# A minibinder for UPF0102 protein EG19_11635

The target was UPF0102 protein EG19_11635, from Acidobacteriota.

Target sequence: MKAKALPSSSHKGRHLRLARWGETLALLWLWLKGYRLEARNWRCTLGELDLVMRRRELLVFVEVKTRTSRQVGLPEEAVSLGKQAQLARVAKAYLSQRRGPLPPCRFDVVAVELSGFFPRLRHHRGAFVMKT

Starting binder sequence: MRRIRLGPNIVFEYDPDEKEPNEELLRAFYEAIRKGAASGDPDSIEKHLKAFLRSQRRVIKEELSPEEFERLMRSIEQ

Here is the predicted structure of the unmutated complex.
Amino acid sequence: MKAKALPSSSHKGRHLRLARWGETLALLWLWLKGYRLEARNWRCTLGELDLVMRRRELLVFVEVKTRTSRQVGLPEEAVSLGKQAQLARVAKAYLSQRRGPLPPCRFDVVAVELSGFFPRLRHHRGAFVMKT
Amino acid sequence: MRRIRLGPNIVFEYDPDEKEPNEELLRAFYEAIRKGAASGDPDSIEKHLKAFLRSQRRVIKEELSPEEFERLMRSIEQ
């Protein structure tokens, strides 16, 4: 007797797919601006980097924030001080695996708002700095 | 910084000293997003973005090294 596969769960899976496609939109949008992908979803024990992009010699760590038109009140560019500290630590781990001299670095935020009519992308260059 | 308006509330900002954008690619990208977003279904967005990459493959390959191209395509198809 063969068990029948059920349709996949829609709400949780849809939310995860939407977040992933917000990242993909941000990636392609930055690529069109001349940024080049170095890594996506790079992980270590300290955490994860959404996108690592390069523009000439500049290495850019990009945090992607995706929201639907139904979300209200959350600032699209805000990254908490705790999250900033975490990203700085993960970025340092990423840099330690690279050969050669350390490149200049920047932390950016790309806000992605998906709506039923017009998607919206904003690029916040140098959204925060890495404290040494 | 310069800007190209692609729609009522969609402006593409770029630095001309870094890279002049390929306007054909920009318009194809915008059209893919617009078509994909119209349904509100994330799977529609994925479908149209992948179609955009297929339709623009030659142009994209001309701008990237083989390693950069493979990295980009693998990132999106996963």

All structures and outcomes described here were predicted by computer, and none was tested in the laboratory.

## The edges of the interface

The first round made the mutation Gln78Glu at the binder's last residue, which only grazed the target's Arg20. The calculation was indifferent to it, and the starting design remained the current lead. Glu78 hydrogen-bonded to Arg20 through its backbone, but the added negative charge formed no salt bridge, perhaps because a chain end is too mobile to hold one.

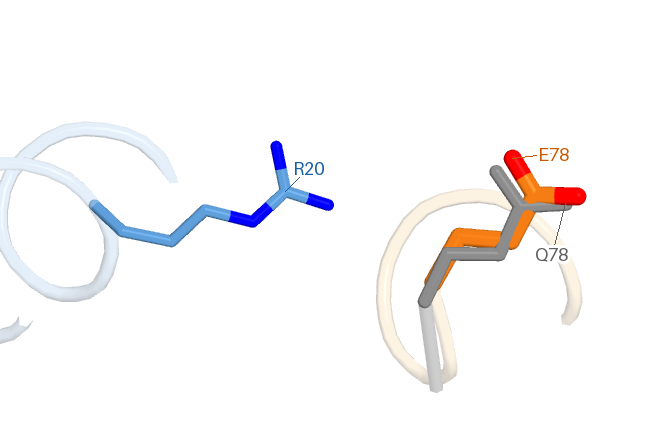
Gln78Glu beside the target's Arg20, with the old side chain gray, the new one orange and target residues blue, as in all the close-ups. Here and below, any dashes link polar atoms that lie close in one sampled model; the description keeps to bonds found in a majority of the models.

The second round combined Ala38Lys and Glu77Met. Ala38, in the binder's first helix, brushed the target's Gly116, while Glu77, in the third helix, had no lasting contact with the target. The pair was favored by the calculation and became part of the current lead. Neither new side chain engaged the target. Elsewhere, the binder's Tyr30 and Ile33 came against the target's Phe118, and its Pro42 replaced its Leu49 against the target's Trp21. The benefit may have come from a shift in seating, and cannot be assigned to either mutation alone.

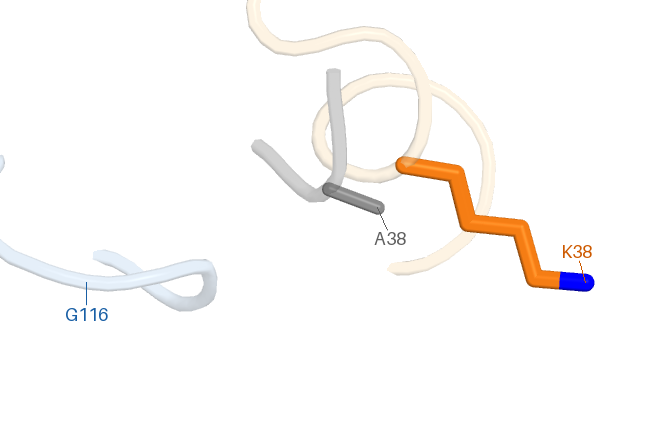
Ala38Lys, shown with the target's Gly116.

Next, Glu46Asp shortened a side chain in the binder's second helix that formed a salt bridge with the target's Arg20. Predicted binding was essentially unchanged, and the mutation was not kept. Asp46 lost the bridge and rested against the target's Trp21, suggesting that this ion pair mattered little.

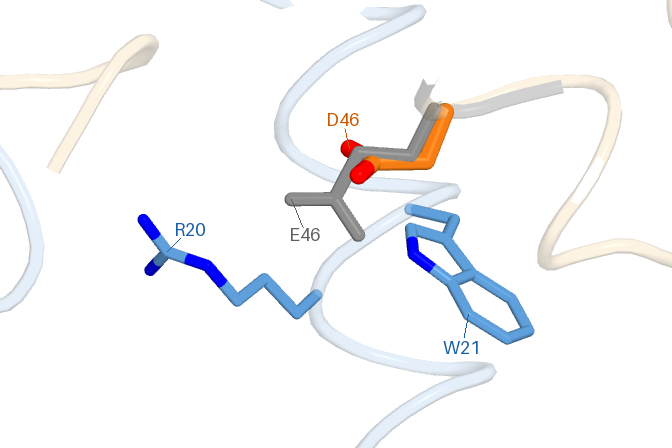
Glu46Asp with the target's Arg20 and Trp21.

Glu13Asp made the same substitution in the binder's second strand, where the backbone of Glu13 was hydrogen-bonded to the target's Lys33. The calculation had no preference, so the current lead stood. Asp13 retained the bond, as might be expected of an interaction that does not use the side chain.

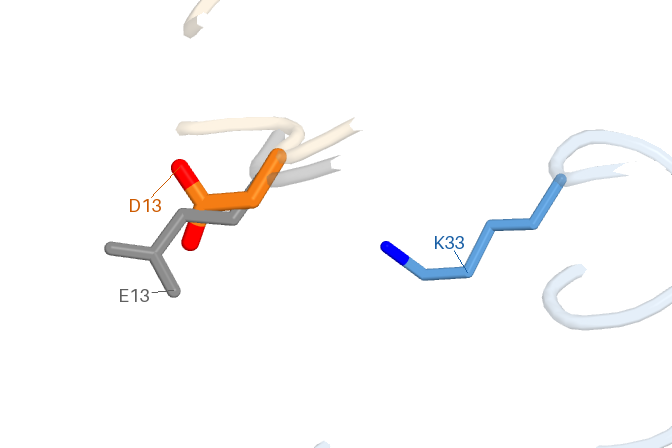
Glu13Asp with the target's Lys33.

## The binder's helices

The fifth round introduced Leu72Pro in the binder's third helix, where the leucine lay against the target's Leu27 and Trp31. It was strongly disfavored by the calculation and was dropped. Pro72 reached neither residue and merely skimmed the target's Leu37. Proline lacks the amide hydrogen needed within a helix, so the mutation probably disturbed the backbone as well as removing a nonpolar anchor.

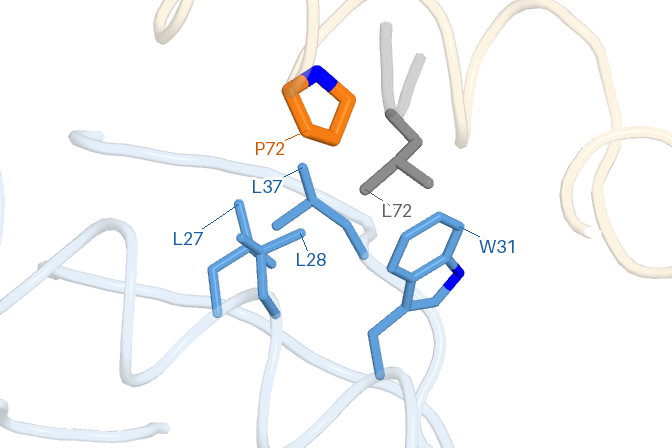
Leu72Pro among the target's Leu27, Leu28, Trp31 and Leu37.

Arg34Phe replaced an arginine in the binder's first helix that leaned on the target's Phe118. Binding was predicted to stay about the same, and the arginine was retained. The new ring met both Phe117 and Phe118 of the target, but this extra aromatic contact apparently offered no more than the long arginine side chain had.

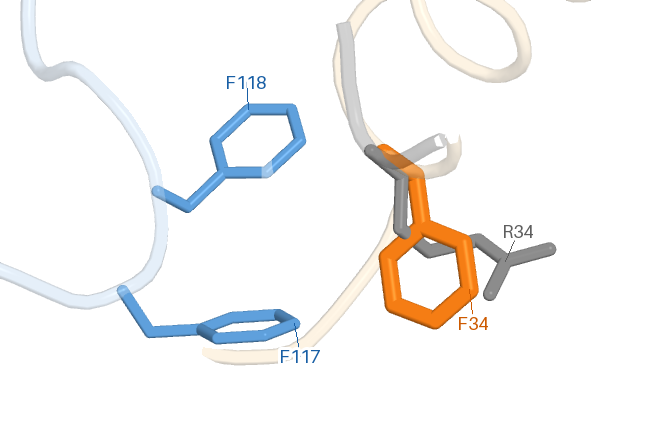
Arg34Phe with the target's Phe117 and Phe118.

The seventh round paired Phe29Val with Leu72Ile. Phe29, in the binder's first helix, covered the target's Leu25, Leu28, Trp29 and Leu32, while the binder's Leu72 touched the target's Leu27 and Trp31. Together the mutations were predicted to diminish binding greatly, and both were discarded. Val29 fell out of contact, and Ile72 kept Trp31 but lost Leu27. Weakening two nonpolar patches at once was a plausible cause, although this round could not divide the cost between them.

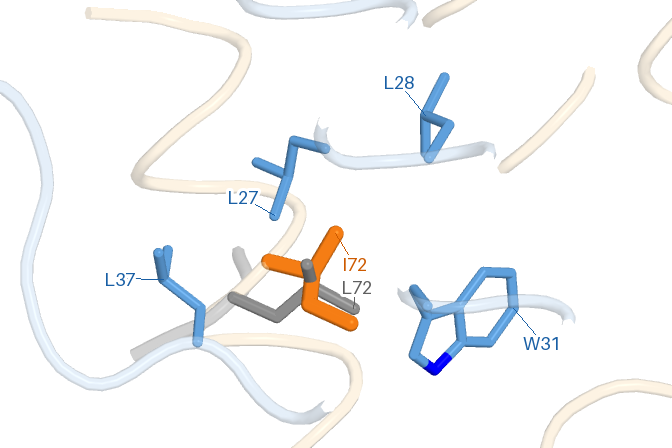
Leu72Ile with the target's Leu27, Leu28, Trp31 and Leu37.

Leu53Ala trimmed a residue in the binder's second helix that made only glancing contact with the target's Leu28. This mutation was predicted to boost binding, and it was carried forward in the current lead. Ala53 itself stayed clear of the target. Farther away, the binder's Tyr14 met the target's Lys33, and its Asp15 and Asp17 engaged the target's Arg125, the latter through a salt bridge. The binder's Glu13 and Glu18 gave up contacts with the target's Lys33 and Arg55, respectively. Removing bulk may have let the binder settle differently, though the contacts did not show how.

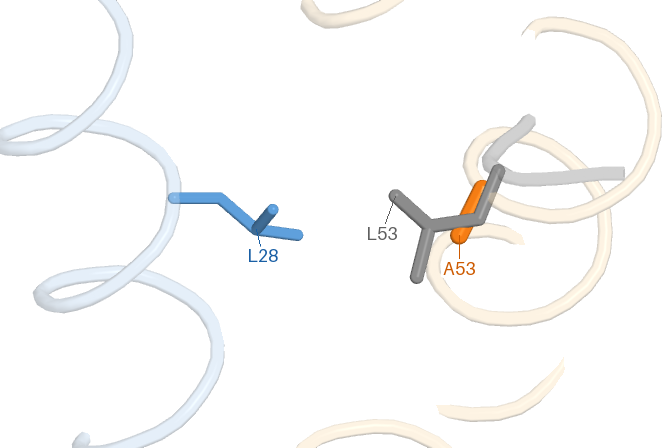
Leu53Ala with the target's Leu28.

Then came Ser75Pro, near the end of the binder's third helix, where both the backbone and the hydroxyl of the serine hydrogen-bonded to the target's Arg40. The calculation disfavored it, and the serine stayed. Pro75 still touched Arg40 but made no hydrogen bond to it. A nonpolar ring was probably a poor partner for the arginine, and it may also have strained the helix.

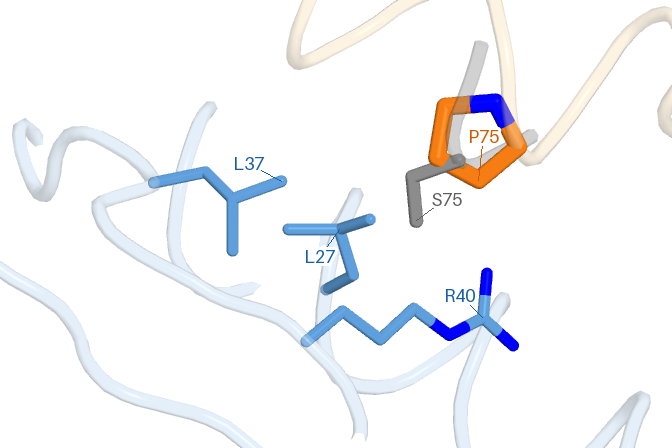
Ser75Pro with the target's Leu27, Leu37 and Arg40.

## The strand, the loop and their neighbors

The tenth round tested Phe12Tyr with Glu46His. The binder's Phe12 sat against the target's Trp29 and Lys33, and its Glu46 touched the target's Trp21 while pairing with Arg20. The combination was neutral in the calculation and was not adopted. Tyr12 kept only Lys33, while His46 lay against the target's Trp21 and Thr24. As with aspartate at position 46, the salt bridge disappeared without an evident penalty, though the two mutations could have offset each other.

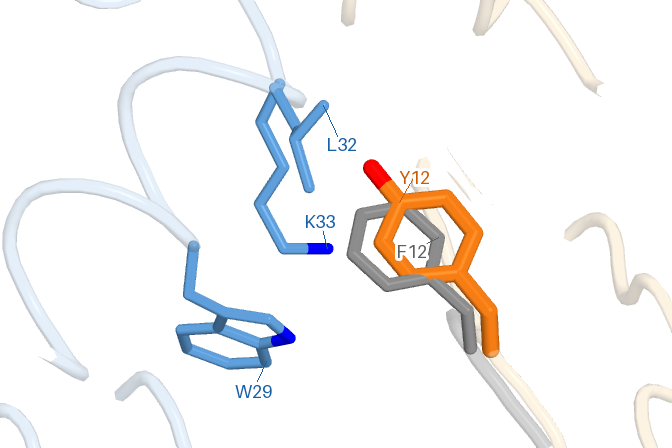
Phe12Tyr with the target's Trp29, Leu32 and Lys33.

Ile33Val removed a methyl group from a residue in the binder's first helix that nestled among the target's Leu25, Phe118 and Pro119. Predicted binding hardly moved, leaving the current lead in place. Val33 reached the same partners, so a slightly smaller branched side chain seemed sufficient for this patch.

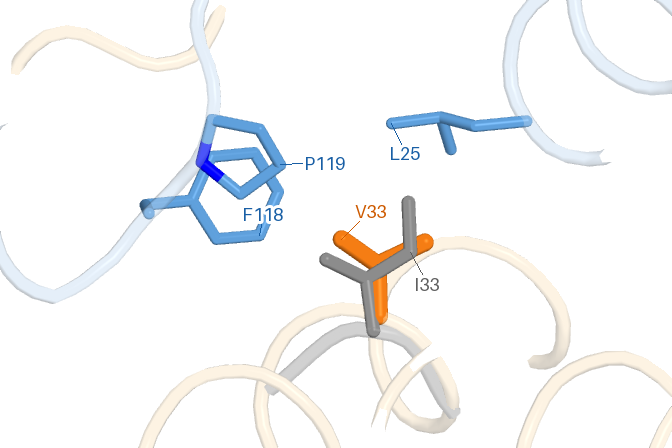
Ile33Val with the target's Leu25, Phe118 and Pro119.

Phe12Leu and Glu18Asp followed together. The binder's Phe12 contacted the target's Trp29 and Lys33. Its Glu18, in the loop after the strand, formed salt bridges with the target's Lys33 and Arg125 and a hydrogen bond with Tyr35. The pair was predicted to diminish binding and was set aside. Leu12 exchanged Trp29 for the target's Leu32, Asp18 turned to the target's Arg55 and Arg56, and the binder's Asp15 lost Arg125. The shorter acid may have been unable to sustain the original network, but the loss of the aromatic ring could also have been responsible.

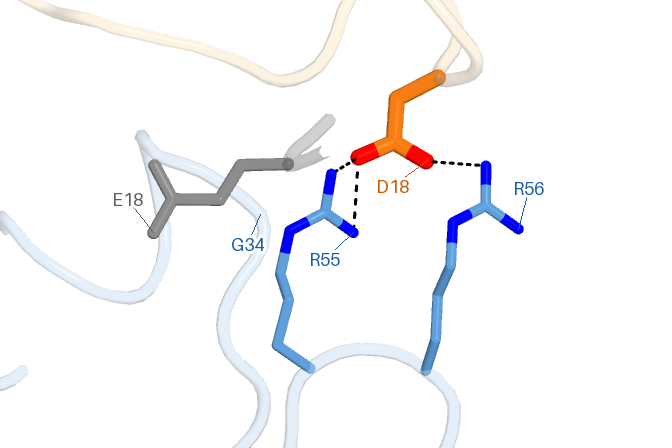
Glu18Asp with the target's Gly34, Arg55 and Arg56, the old binder superimposed on the new pose.

In the thirteenth round, Pro21Phe altered a proline in the same binder loop that rested on the target's Leu32. The calculation disfavored it heavily, and the proline was kept. Despite its size, Phe21 found no stable partner on the target. The binder's Tyr14 also lost the target's Lys33, and its Asp15 lost Arg125. Proline's rigidity may have held the loop in a shape that suited this surface.

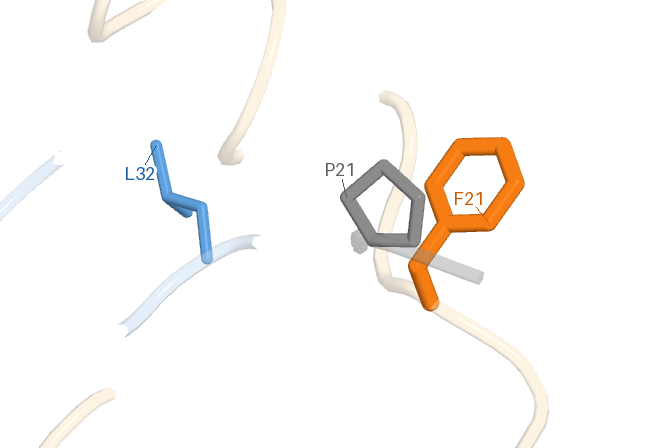
Pro21Phe with the target's Leu32.

## The first helix and the flanking contacts

Phe29Val was then tried alone, on a current lead that now contained Ala53. The binder's phenylalanine still spanned the target's Leu25, Leu28, Trp29 and Leu32. Predicted binding was little affected, and the mutation was not retained. Val29 kept Trp29 and Leu32, and the binder's Leu26 also reached Leu32, perhaps compensating in part. This cast suspicion on Leu72Ile, or on the combination, in the seventh round, though the different background left the matter open.

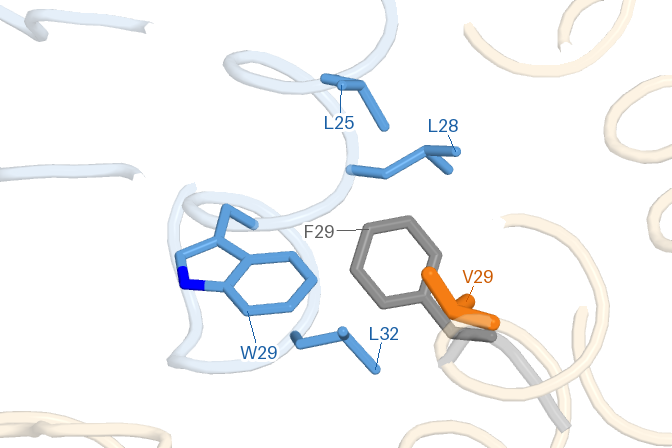
Phe29Val with the target's Leu25, Leu28, Trp29 and Leu32.

Ala37Val enlarged a residue in the binder's first helix that lightly touched the target's Phe117 and Pro119. The calculation rated it about level with the current lead, which was kept. Val37 made firmer contact with Pro119, but a little more nonpolar surface at this margin seemed to count for little.

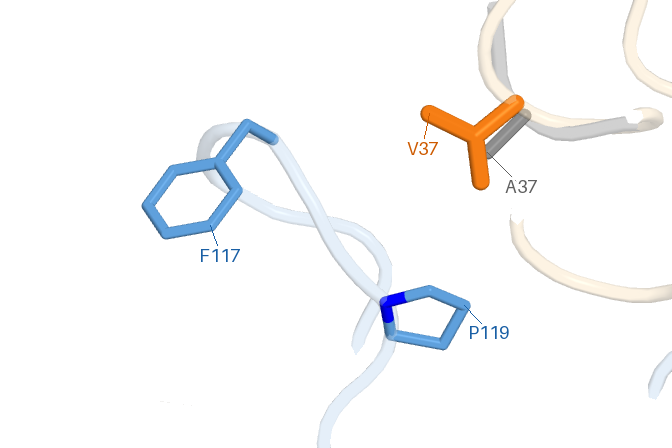
Ala37Val with the target's Phe117 and Pro119.

The sixteenth round joined Phe29Gln to Glu68Ser. The binder's Phe29 occupied the target's patch of Leu25, Leu28, Trp29 and Leu32, and its Glu68, in the third helix, formed a salt bridge with the target's Arg54. A large drop in binding was predicted, and neither mutation was kept. The variant could not be placed reliably on the target, so no new contacts could be described. A polar amide might suit that oily patch less well than valine had, but the removal of the acid may have contributed too.

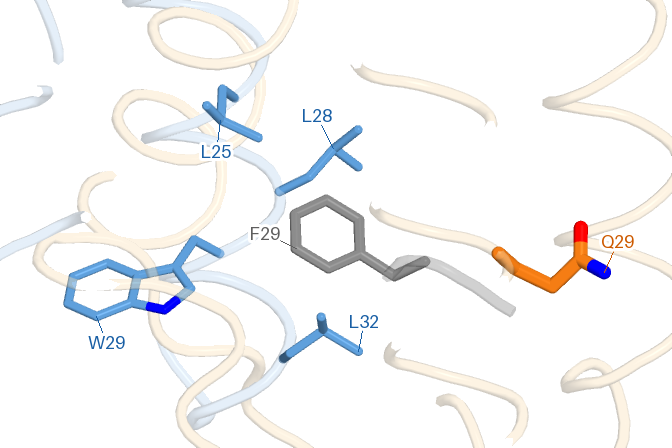
Phe29Gln with the target's Leu25, Leu28, Trp29 and Leu32, the variant superimposed on the earlier design's pose.

Leu64Tyr changed the loop between the binder's second and third helices, where the leucine touched the target's Trp31 and Arg36. It was disfavored by the calculation and went no further. Tyr64 had the same partners, but the binder's Phe52 moved from the target's Leu28 to Trp31, and its Pro21 left the target's Leu32. The larger ring may have nudged the binder out of position, although its own contacts did not explain the result.

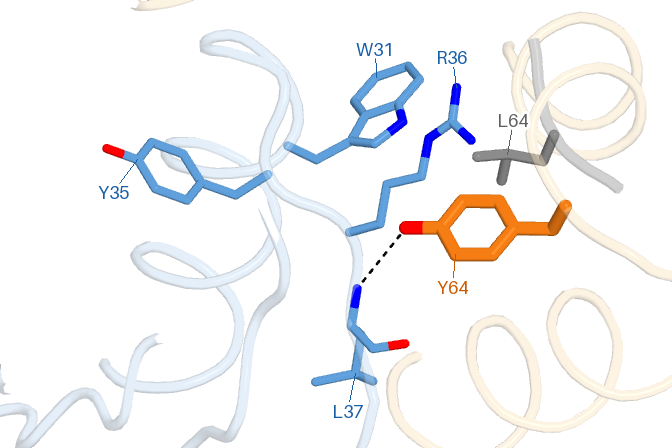
Leu64Tyr with the target's Trp31, Tyr35, Arg36 and Leu37.

The eighteenth round combined Asp15Glu and Tyr30Thr. The binder's loop residue Asp15 formed a salt bridge with the target's Arg125, and Tyr30, in its first helix, lay against the target's Phe118. No appreciable change in binding was predicted, so the current lead stood. Glu15 touched Arg125 without the bridge, and Thr30 lost contact with the target. Other binder residues served both sites, which may have made these interactions dispensable.

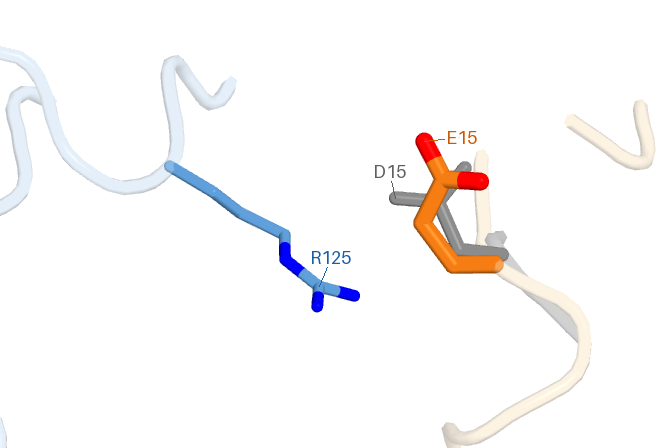
Asp15Glu with the target's Arg125.

## What the target wants from a binder

The best design overall was the one from the eighth round, carrying Ala38Lys, Leu53Ala and Glu77Met. The calculation favored it over the starting design by a wide margin and modelled its interface with confidence.

Final binder sequence: MRRIRLGPNIVFEYDPDEKEPNEELLRAFYEAIRKGAKSGDPDSIEKHLKAFARSQRRVIKEELSPEEFERLMRSIMQ

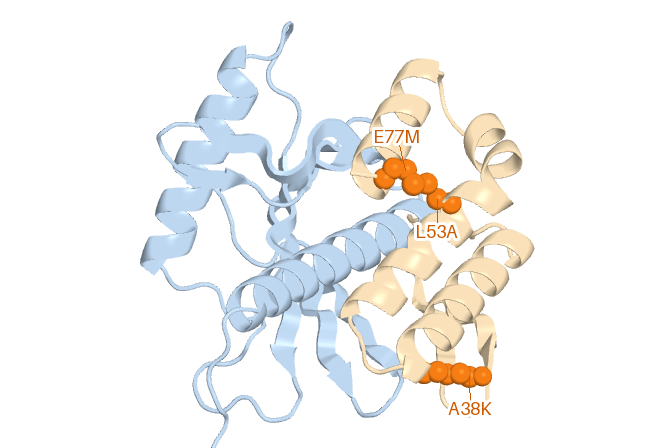
The whole final complex, with the target pale blue, the binder pale orange and the side chains that differ from the start as orange spheres.

The predictions favored nonpolar cover for the target's helical face from Trp21 to Leu32. On the binder, this meant leucine at position 72 against the target's Leu27 and Trp31, leucine rather than tyrosine at 64, and a nonpolar side chain at 29, where valine alone was tolerated in place of phenylalanine. Either isoleucine or valine at binder position 33 served the target's Phe118 and Pro119, and added nonpolar contact from positions 34 and 37 brought no predicted gain.

Around this core, the predictions favored serine at binder position 75 for the target's Arg40, and proline at 21 in the loop. Acidic binder residues faced the target's basic rim. Glu18 and Glu68 were worth preserving on this evidence, though each was changed only alongside another mutation, whereas the salt bridges from positions 15 and 46 appeared expendable.

The changes to avoid were proline in the binder's third helix, bulky rings at 21 or 64, and probably a polar residue at 29. The predicted gains came from alanine at 53 and from Lys38 and Met77 together, none of which held a steady contact with the target. The calculation thus seemed to reward the way the whole binder was seated more than any added contact.